# Fitting a nanobody to a strand edge on YtxJ

An exposed beta strand poses a double chemical problem. Its backbone offers hydrogen bonds only to a partner that arrives at the proper distance and angle, while the side chains around it, some oily and some polar, each need a suitable neighbor once water is displaced. Here a nanobody faces such a site, flanked by helices and loops, on the bacillithiol system redox-active protein YtxJ from Bacillales.

Target sequence: MKGYEEVTSVNQWKDILEESKKQQVLLLKHSTTCPVSAHAYREFTSFDSPIKTYLVKVIESRAVSNEIGNDLAIRHESPQVFLITNGNAIWSASHWKITKKEMEKAVESI

Starting nanobody: QVQLVESGGALVQPGGSLRLSCAASGFSIINSIMRWYRQAPGKEREWVATISAKGGYTHYEDSVKGRFTISRDDARNTVYLQMNSLKPEDTAVYYCAKMSFSSGGYLEVDSWGQGTQVTVSS

Co-folded model of the target and the binder:
């Protein structure tokens, strides 16, 4: 069961940035070939998110991954999750720090 | 050591323009989210404008949209705020800020400049 929408184009990403001006969004940068990212993916999909939730596959959608880093002004890491509001990341976690508990805390603190 | 030095604040008449500069040292601004804040007398410091790394994205507080423009010159390691059509309510000390993520992952002000006074008065 997945509670996210996959982002495969830069246009989708730009629409998400505009959406973030109206409501907060959660986005995971995911690598399909990395064990650390597989763990983060399980944590991400086990989180029953109360907000719109997105995933980008960083290898398959490299242009999107690069644009996200540019638009948020955050160095690329994989796996990496962002909580985005008003076009800005207000919270981020990478690698083993991507847990259901940490995502719950970040979403609740807003 | 990270330092941010604002300049360009002045007394100006309503309708006038000013360009503020924020010279950064101790880090390269190219990889940082940079912001301008302002603090009017008796008020809390409030966000004014944000520019992403590489300058690909800008975002403004509603009352300054269309009048203020944030920009960056990565070669000079400097952030600017062009302020046009200034109003008395723009009177404040303007602060440049370097943003970073905390150990808990939250985006916070890492470093403040000392501020530059902008006064808009007839």

Every structure and binding effect here is computed, and however believable, none has been measured. Residues are numbered sequentially along each chain, without an antibody numbering scheme.

In the starting model, all three binding loops take part. CDR3 pairs with the target strand, making backbone hydrogen bonds from its Gly105 and Leu107 to target Ser92 and Ile90. CDR2 lays Tyr57 against target Leu17, Asp71 and Gly87, and CDR1 rests Ile33 on target Ala73. Each step modifies the working design, the best variant so far, and is judged against it.

## The strand edge and the neighboring CDR2 surface

Step 1. What happens when the nanobody changes glycine 56 to tyrosine and glycine 105 to histidine?

Prediction: The pair is strongly disfavored by the calculation. Gly56 only grazes target Asp71, while Gly105 bonds to the backbone of target Ser92. The variant has no reliable docking arrangement. Glycine permits backbone shapes that other residues resist, so either replacement might strain its loop.

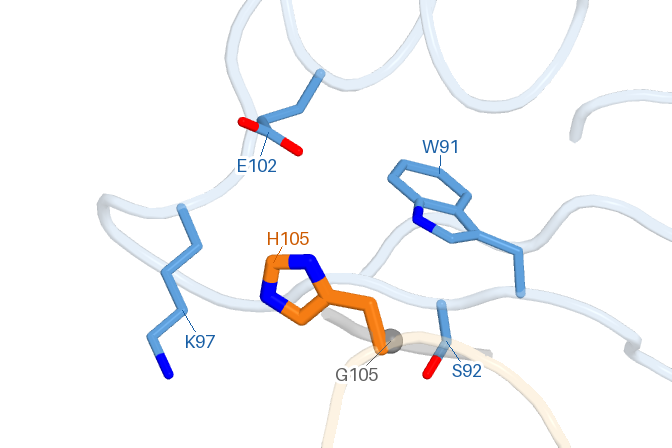
Binder glycine 105 to histidine near target Trp91 and Ser92, with the old residue gray, the new side chain orange and target residues blue. Only one of the repeated predictions is pictured each time, with dashes for its possible hydrogen bonds; only those that persist from model to model count as bonds in the text.

Step 2. How does the binder fare with tyrosine 57 to phenylalanine, phenylalanine 101 to proline and serine 103 to arginine?

Prediction: The calculation heavily disfavors this set and cannot place the binder with confidence. Phe101 ordinarily sits against target Ile74, Ala89 and Trp91. Proline removes that aromatic surface and constrains the backbone, a plausible cost, though the other changes may contribute.

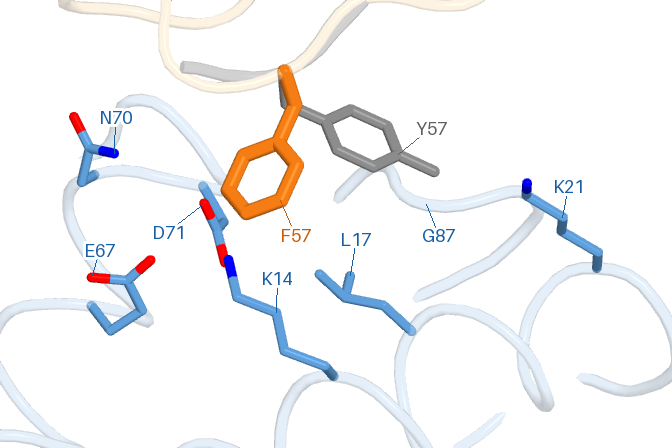
Binder tyrosine 57 to phenylalanine, overlaid on the earlier pose near target Leu17, Lys21 and Asp71.

Step 3. What about isoleucine 33 to leucine with glycine 105 to alanine?

Prediction: Modest as they look, these binder changes are strongly disfavored. The original residues meet target Ala73 and Ser92, and no dependable complex emerges after the swap. A shifted branch or an added methyl group may be enough to disturb a close fit.

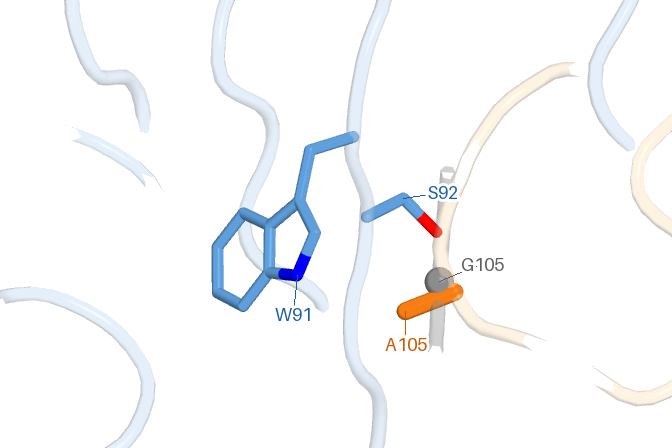
Binder glycine 105 to alanine beside target Trp91 and Ser92.

Step 4. How does CDR2 respond to alanine 53 to arginine and tyrosine 57 to methionine?

Prediction: This variant is disfavored by a wide margin, and its position on the target is uncertain. Arginine puts a long, charged chain where a methyl group meets target Ala73. Methionine replaces the flat ring against target Leu17, Asp71 and Gly87 with a flexible chain. Either crowding or lost packing could be responsible.

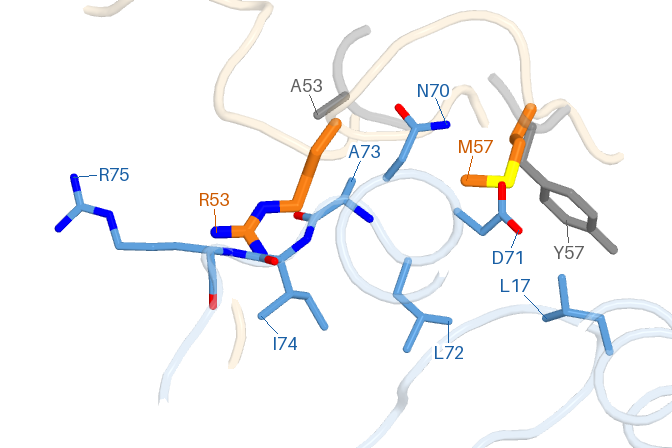
Binder tyrosine 57 to methionine and alanine 53 to arginine, overlaid on the earlier pose near target Leu17, Asp71 and Ala73.

Step 5. Within CDR3, what follows from glycine 105 to leucine and tyrosine 106 to asparagine?

Prediction: The calculation sharply disfavors the pair, leaving no trustworthy new contacts to inspect. In the working design, Tyr106 lies against target Trp91 and hydrogen-bonds to target Ser109. Asparagine is probably too short and polar to stand in for that ring, and leucine adds bulk where the backbones pair.

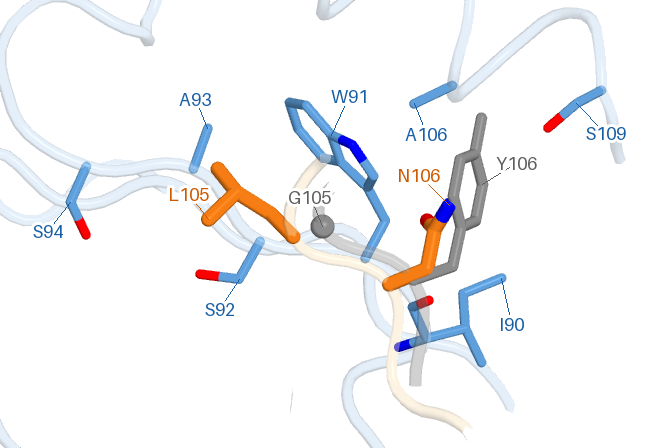
Binder tyrosine 106 to asparagine and glycine 105 to leucine, overlaid on the earlier pose near target Trp91, Ser92 and Ser109.

Step 6. What if the binder combines tyrosine 57 to phenylalanine, serine 103 to glutamate and tyrosine 106 to valine?

Prediction: The combination is strongly disfavored. Ser103 skims target Lys97, so glutamate might seem to offer a salt bridge, but no convincing bound structure appears to support one. As in step 5, the ring beside target Trp91 is gone, which may matter more.

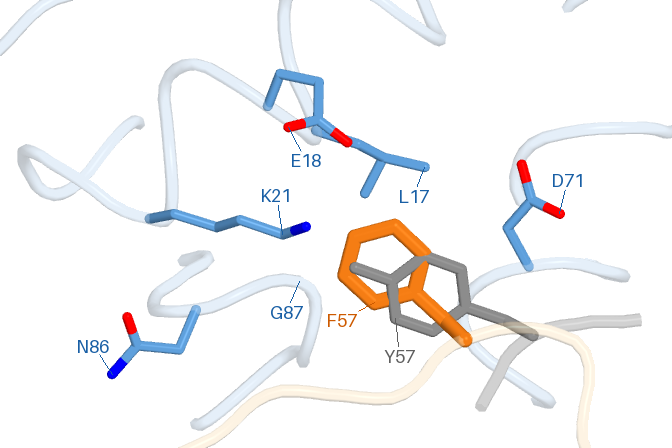
Binder tyrosine 57 to phenylalanine among target Leu17, Lys21, Asn86 and Gly87.

Step 7. And alanine 53 to glycine alongside tyrosine 57 to phenylalanine, both in CDR2?

Prediction: This pair is favored by the calculation, and both changes enter the working design. Phe57 keeps target Leu17 and Gly87, leaves Asp71, and picks up Lys21 and Asn86. Gly53 gives up firm contact with target Ala73 and only brushes that region. Elsewhere, binder Tyr106 loses its hydrogen bond to target Ser109.

Without its hydroxyl, the ring at 57 may settle better against leucine and the hydrocarbon stem of lysine. Phe57 also appears in steps 2 and 6, which suggests that its companions cause those setbacks.

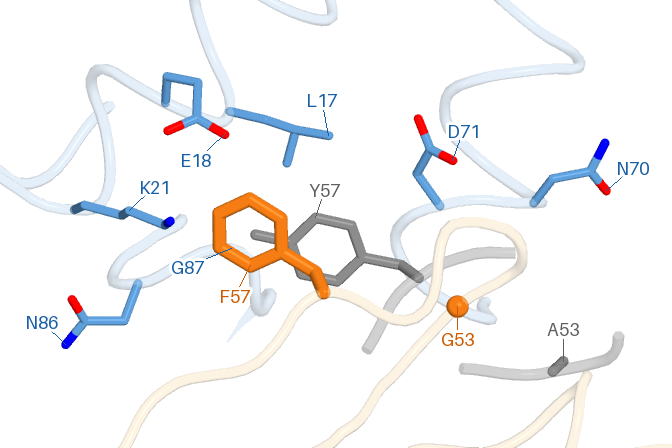
Binder tyrosine 57 to phenylalanine and alanine 53 to glycine, with target Leu17, Lys21, Asn70 and Asp71.

## Around target Trp91 and Ile74

Step 8. How do serine 32 to phenylalanine and glycine 105 to tyrosine affect the binder?

Prediction: They are disfavored. Phe32, like serine, hardly reaches target Ala73. Tyr105 keeps the backbone bond to target Ser92 and adds contacts with Trp91, Ala93, Lys97 and Glu102. However, binder Gly104 loses its hydrogen bond to target Trp91, and binder Tyr106 parts from target Ala106. A large residue can evidently fit at 105, but perhaps at its neighbors' expense.

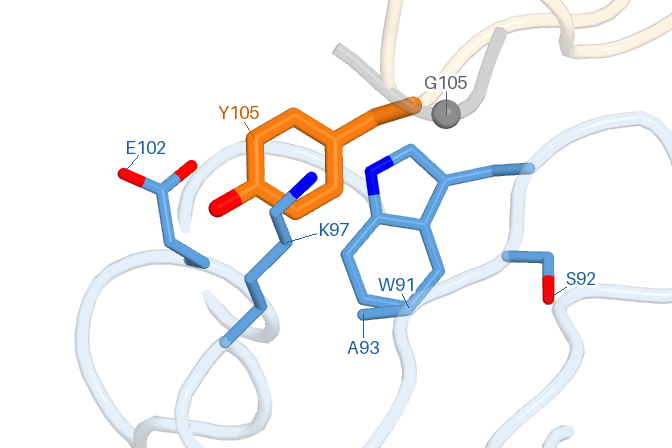
Binder glycine 105 to tyrosine near target Trp91, Ser92, Lys97 and Glu102.

Step 9. What comes of serine 52 to methionine, glycine 104 to arginine and tyrosine 106 to arginine?

Prediction: The calculation strongly disfavors this binder and finds no secure placement for it. Methionine cannot reproduce the hydroxyl bond from Ser52 to target Asn88. The arginines replace two residues that engage target Trp91, bringing charge to a largely nonpolar patch. Any of these could contribute.

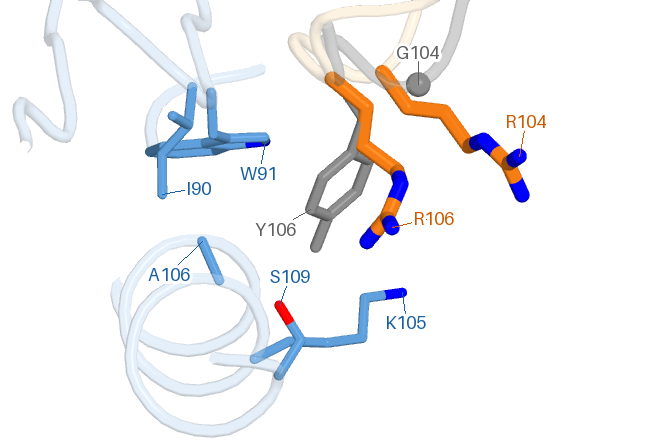
Binder tyrosine 106 to arginine and glycine 104 to arginine, overlaid on the earlier pose near target Trp91, Lys105 and Ala106.

Step 10. Where do serine 32 to glycine and phenylalanine 101 to leucine leave the nanobody?

Prediction: The calculation favors the result, so both changes carry forward. Position 32 stays at the fringe of target Ala73. Leu101 retains target Ile74 but gives up Ala89, while binder Leu107 gains contact with target Asn88. A smaller hydrophobic residue may let CDR3 seat more comfortably, although the contacts alone do not clearly explain the gain.

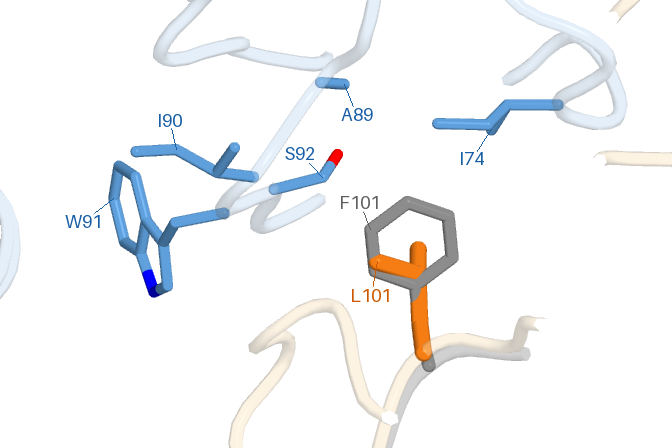
Binder phenylalanine 101 to leucine beside target Ile74, Ala89 and Trp91.

## From the helices to target Asn86 and Ile90

Step 11. What is the effect of lysine 54 to leucine and phenylalanine 57 to leucine in CDR2?

Prediction: The two leucines are disfavored. Position 54 keeps its packing and backbone bond with target Asn70. Leu57, however, trades target Leu17, Lys21 and Gly87 for Asp71, and binder His59 loses its hydrogen bond to target Asn86. The contact between binder Leu107 and target Asn88 also goes. The missing ring looks the likelier cause.

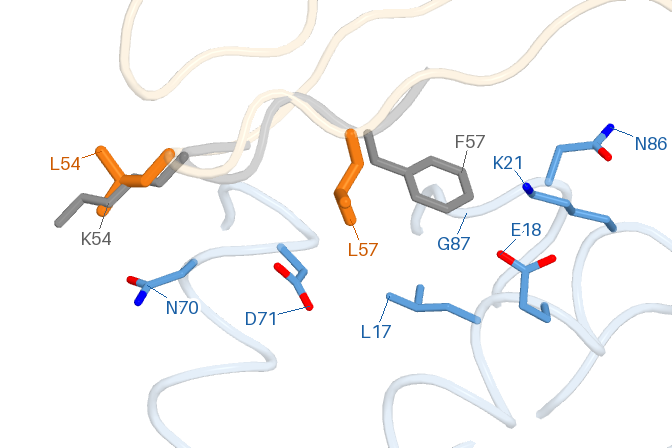
Binder phenylalanine 57 to leucine and lysine 54 to leucine, with target Leu17, Lys21, Asn70 and Asp71.

Step 12. How does CDR3 take tyrosine 106 to phenylalanine with leucine 107 to aspartate?

Prediction: This pairing is heavily disfavored, with no well-defined complex. Leu107 lies against target Asn88 and Ile90 while bonding to the Ile90 backbone. Aspartate would have to shed water beside an oily side chain, probably a greater cost than removing the hydroxyl at 106.

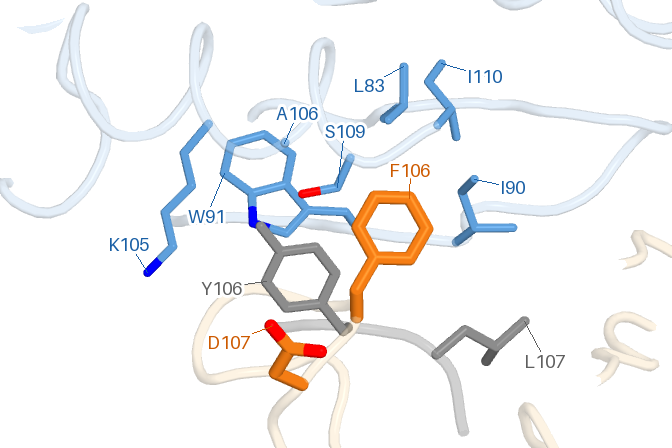
Binder tyrosine 106 to phenylalanine and leucine 107 to aspartate near target Ile90, Trp91 and Ala106.

Step 13. What if the binder changes asparagine 31 to tryptophan, histidine 59 to asparagine and leucine 107 to valine?

Prediction: The calculation disfavors the trio. Trp31 remains peripheral, and Asn59 hydrogen-bonds to the backbone of target Asn86. Val107 preserves the bond to target Ile90 but shifts its other contact from Asn88 to Ala89. Binder Arg35 loses its bond to target Asn88, and binder Tyr106 leaves target Ala106, suggesting a less snug fit overall.

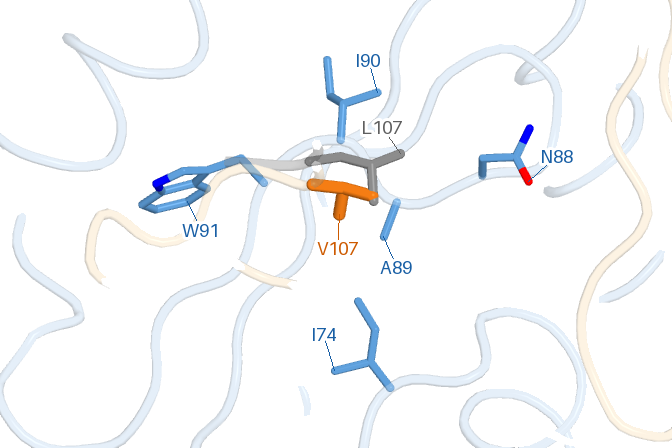
Binder leucine 107 to valine beside target Asn88, Ala89 and Ile90.

## The target's Ala73 loop and the wider interface

Step 14. How does a nanobody with isoleucine 33 to proline and leucine 107 to tryptophan compare?

Prediction: It is strongly disfavored, and its binding geometry is unresolved. Proline could distort the backbone facing target Ala73, while tryptophan may be too bulky for leucine's place against target Asn88 and Ile90.

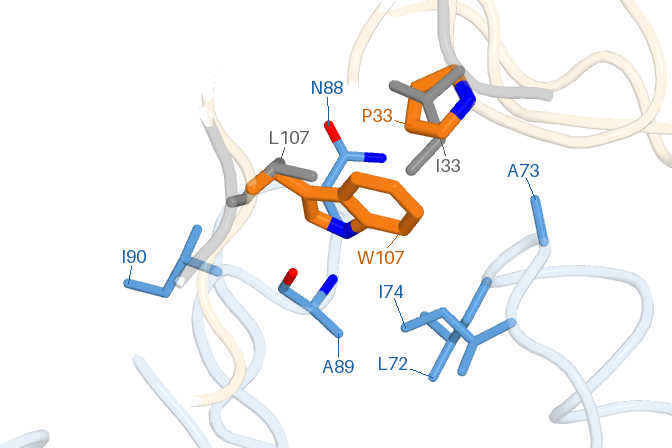
Binder leucine 107 to tryptophan and isoleucine 33 to proline, overlaid on the earlier pose near target Ala73, Asn88 and Ile90.

Step 15. What about asparagine 31 to methionine, glycine 53 to asparagine and threonine 58 to tyrosine?

Prediction: The calculation disfavors these binder changes by a large margin. Met31 scarcely meets target Ala73, and Tyr58 finds no lasting partner. Asn53 now presses on Ala73, while binder Lys54 loses its backbone bond to target Asn70, and binder Arg35 and Leu107 lose their hold on target Asn88. Extra bulk at 53 may prop the surfaces apart, consistent with arginine in step 4.

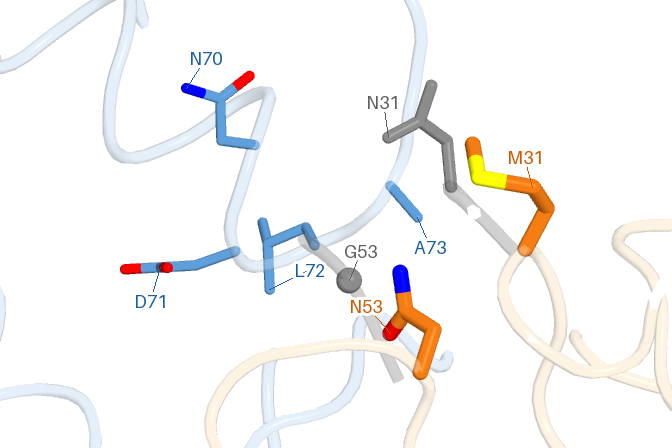
Binder glycine 53 to asparagine and asparagine 31 to methionine near target Asn70, Asp71 and Ala73.

Step 16. What do isoleucine 33 to valine, histidine 59 to alanine and tyrosine 106 to phenylalanine do to the binder?

Prediction: Together they are favored by the calculation and join the working design. Val33 sits more lightly on target Ala73. Ala59 gives up a hydrogen bond but nestles against target Lys21 and Asn86, and Phe106 keeps target Trp91 and Ala106.

New contacts appear nearby: binder Trp47 meets target Asn86, binder Thr50 hydrogen-bonds to target Asn88, and the backbone of binder Thr58 bonds to target Lys21. Smaller side chains may allow a closer approach, though no single change can claim the credit.

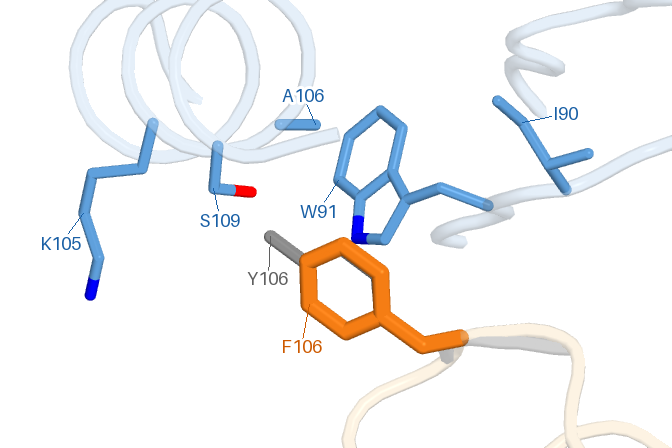
Binder tyrosine 106 to phenylalanine near target Trp91, Ala106 and Ser109.

## What this surface asks of a binder

The design from step 16 is the best overall, strongly favored over the start in predicted binding. It carries Gly32, Val33, Gly53, Phe57, Ala59, Leu101 and Phe106, and its interface is modelled with confidence.

Final nanobody: QVQLVESGGALVQPGGSLRLSCAASGFSIINGVMRWYRQAPGKEREWVATISGKGGFTAYEDSVKGRFTISRDDARNTVYLQMNSLKPEDTAVYYCAKMSLSSGGFLEVDSWGQGTQVTVSS

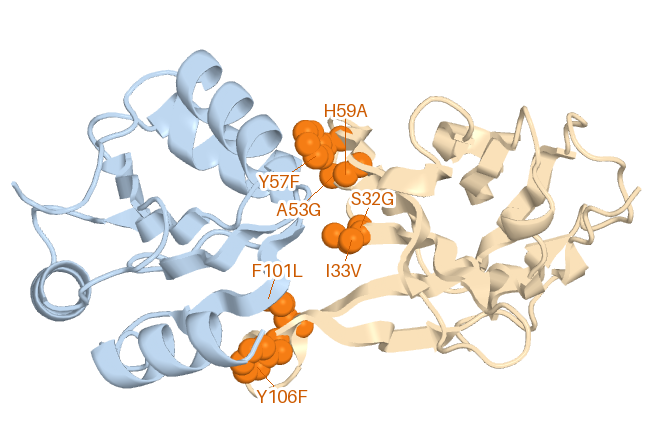
The whole final complex, with the target pale blue, the binder pale orange and side chains that differ from the start as orange spheres.

Because the changes come in groups, the preferences at individual positions are inferences. The predictions favor a CDR3 that pairs with the backbone of target Ile90 and Ser92, using leucine at 107 and glycine at 105. Around that pairing, they favor an aromatic ring at binder 106 against target Trp91 and a hydrophobic residue at binder 101 against target Ile74. Another ring, at binder 57, covers target Leu17, Lys21 and Gly87. Neither ring appears to need a hydroxyl.

The favored polar contacts center on target Asn88, held by binder Arg35, Thr50 and Ser52, with backbone bonds from binder Lys54 and Thr58 to target Asn70 and Lys21. Compact residues at binder 33, 53 and 59 seem to leave room for this network.

The predictions weigh against variants that add bulk at 53, replace Gly105, remove either ring, put charge at 106 or 107, or introduce proline at 33 or 101. They favor a binder whose side chains cover the oily patches while letting its backbone come close enough to hydrogen-bond.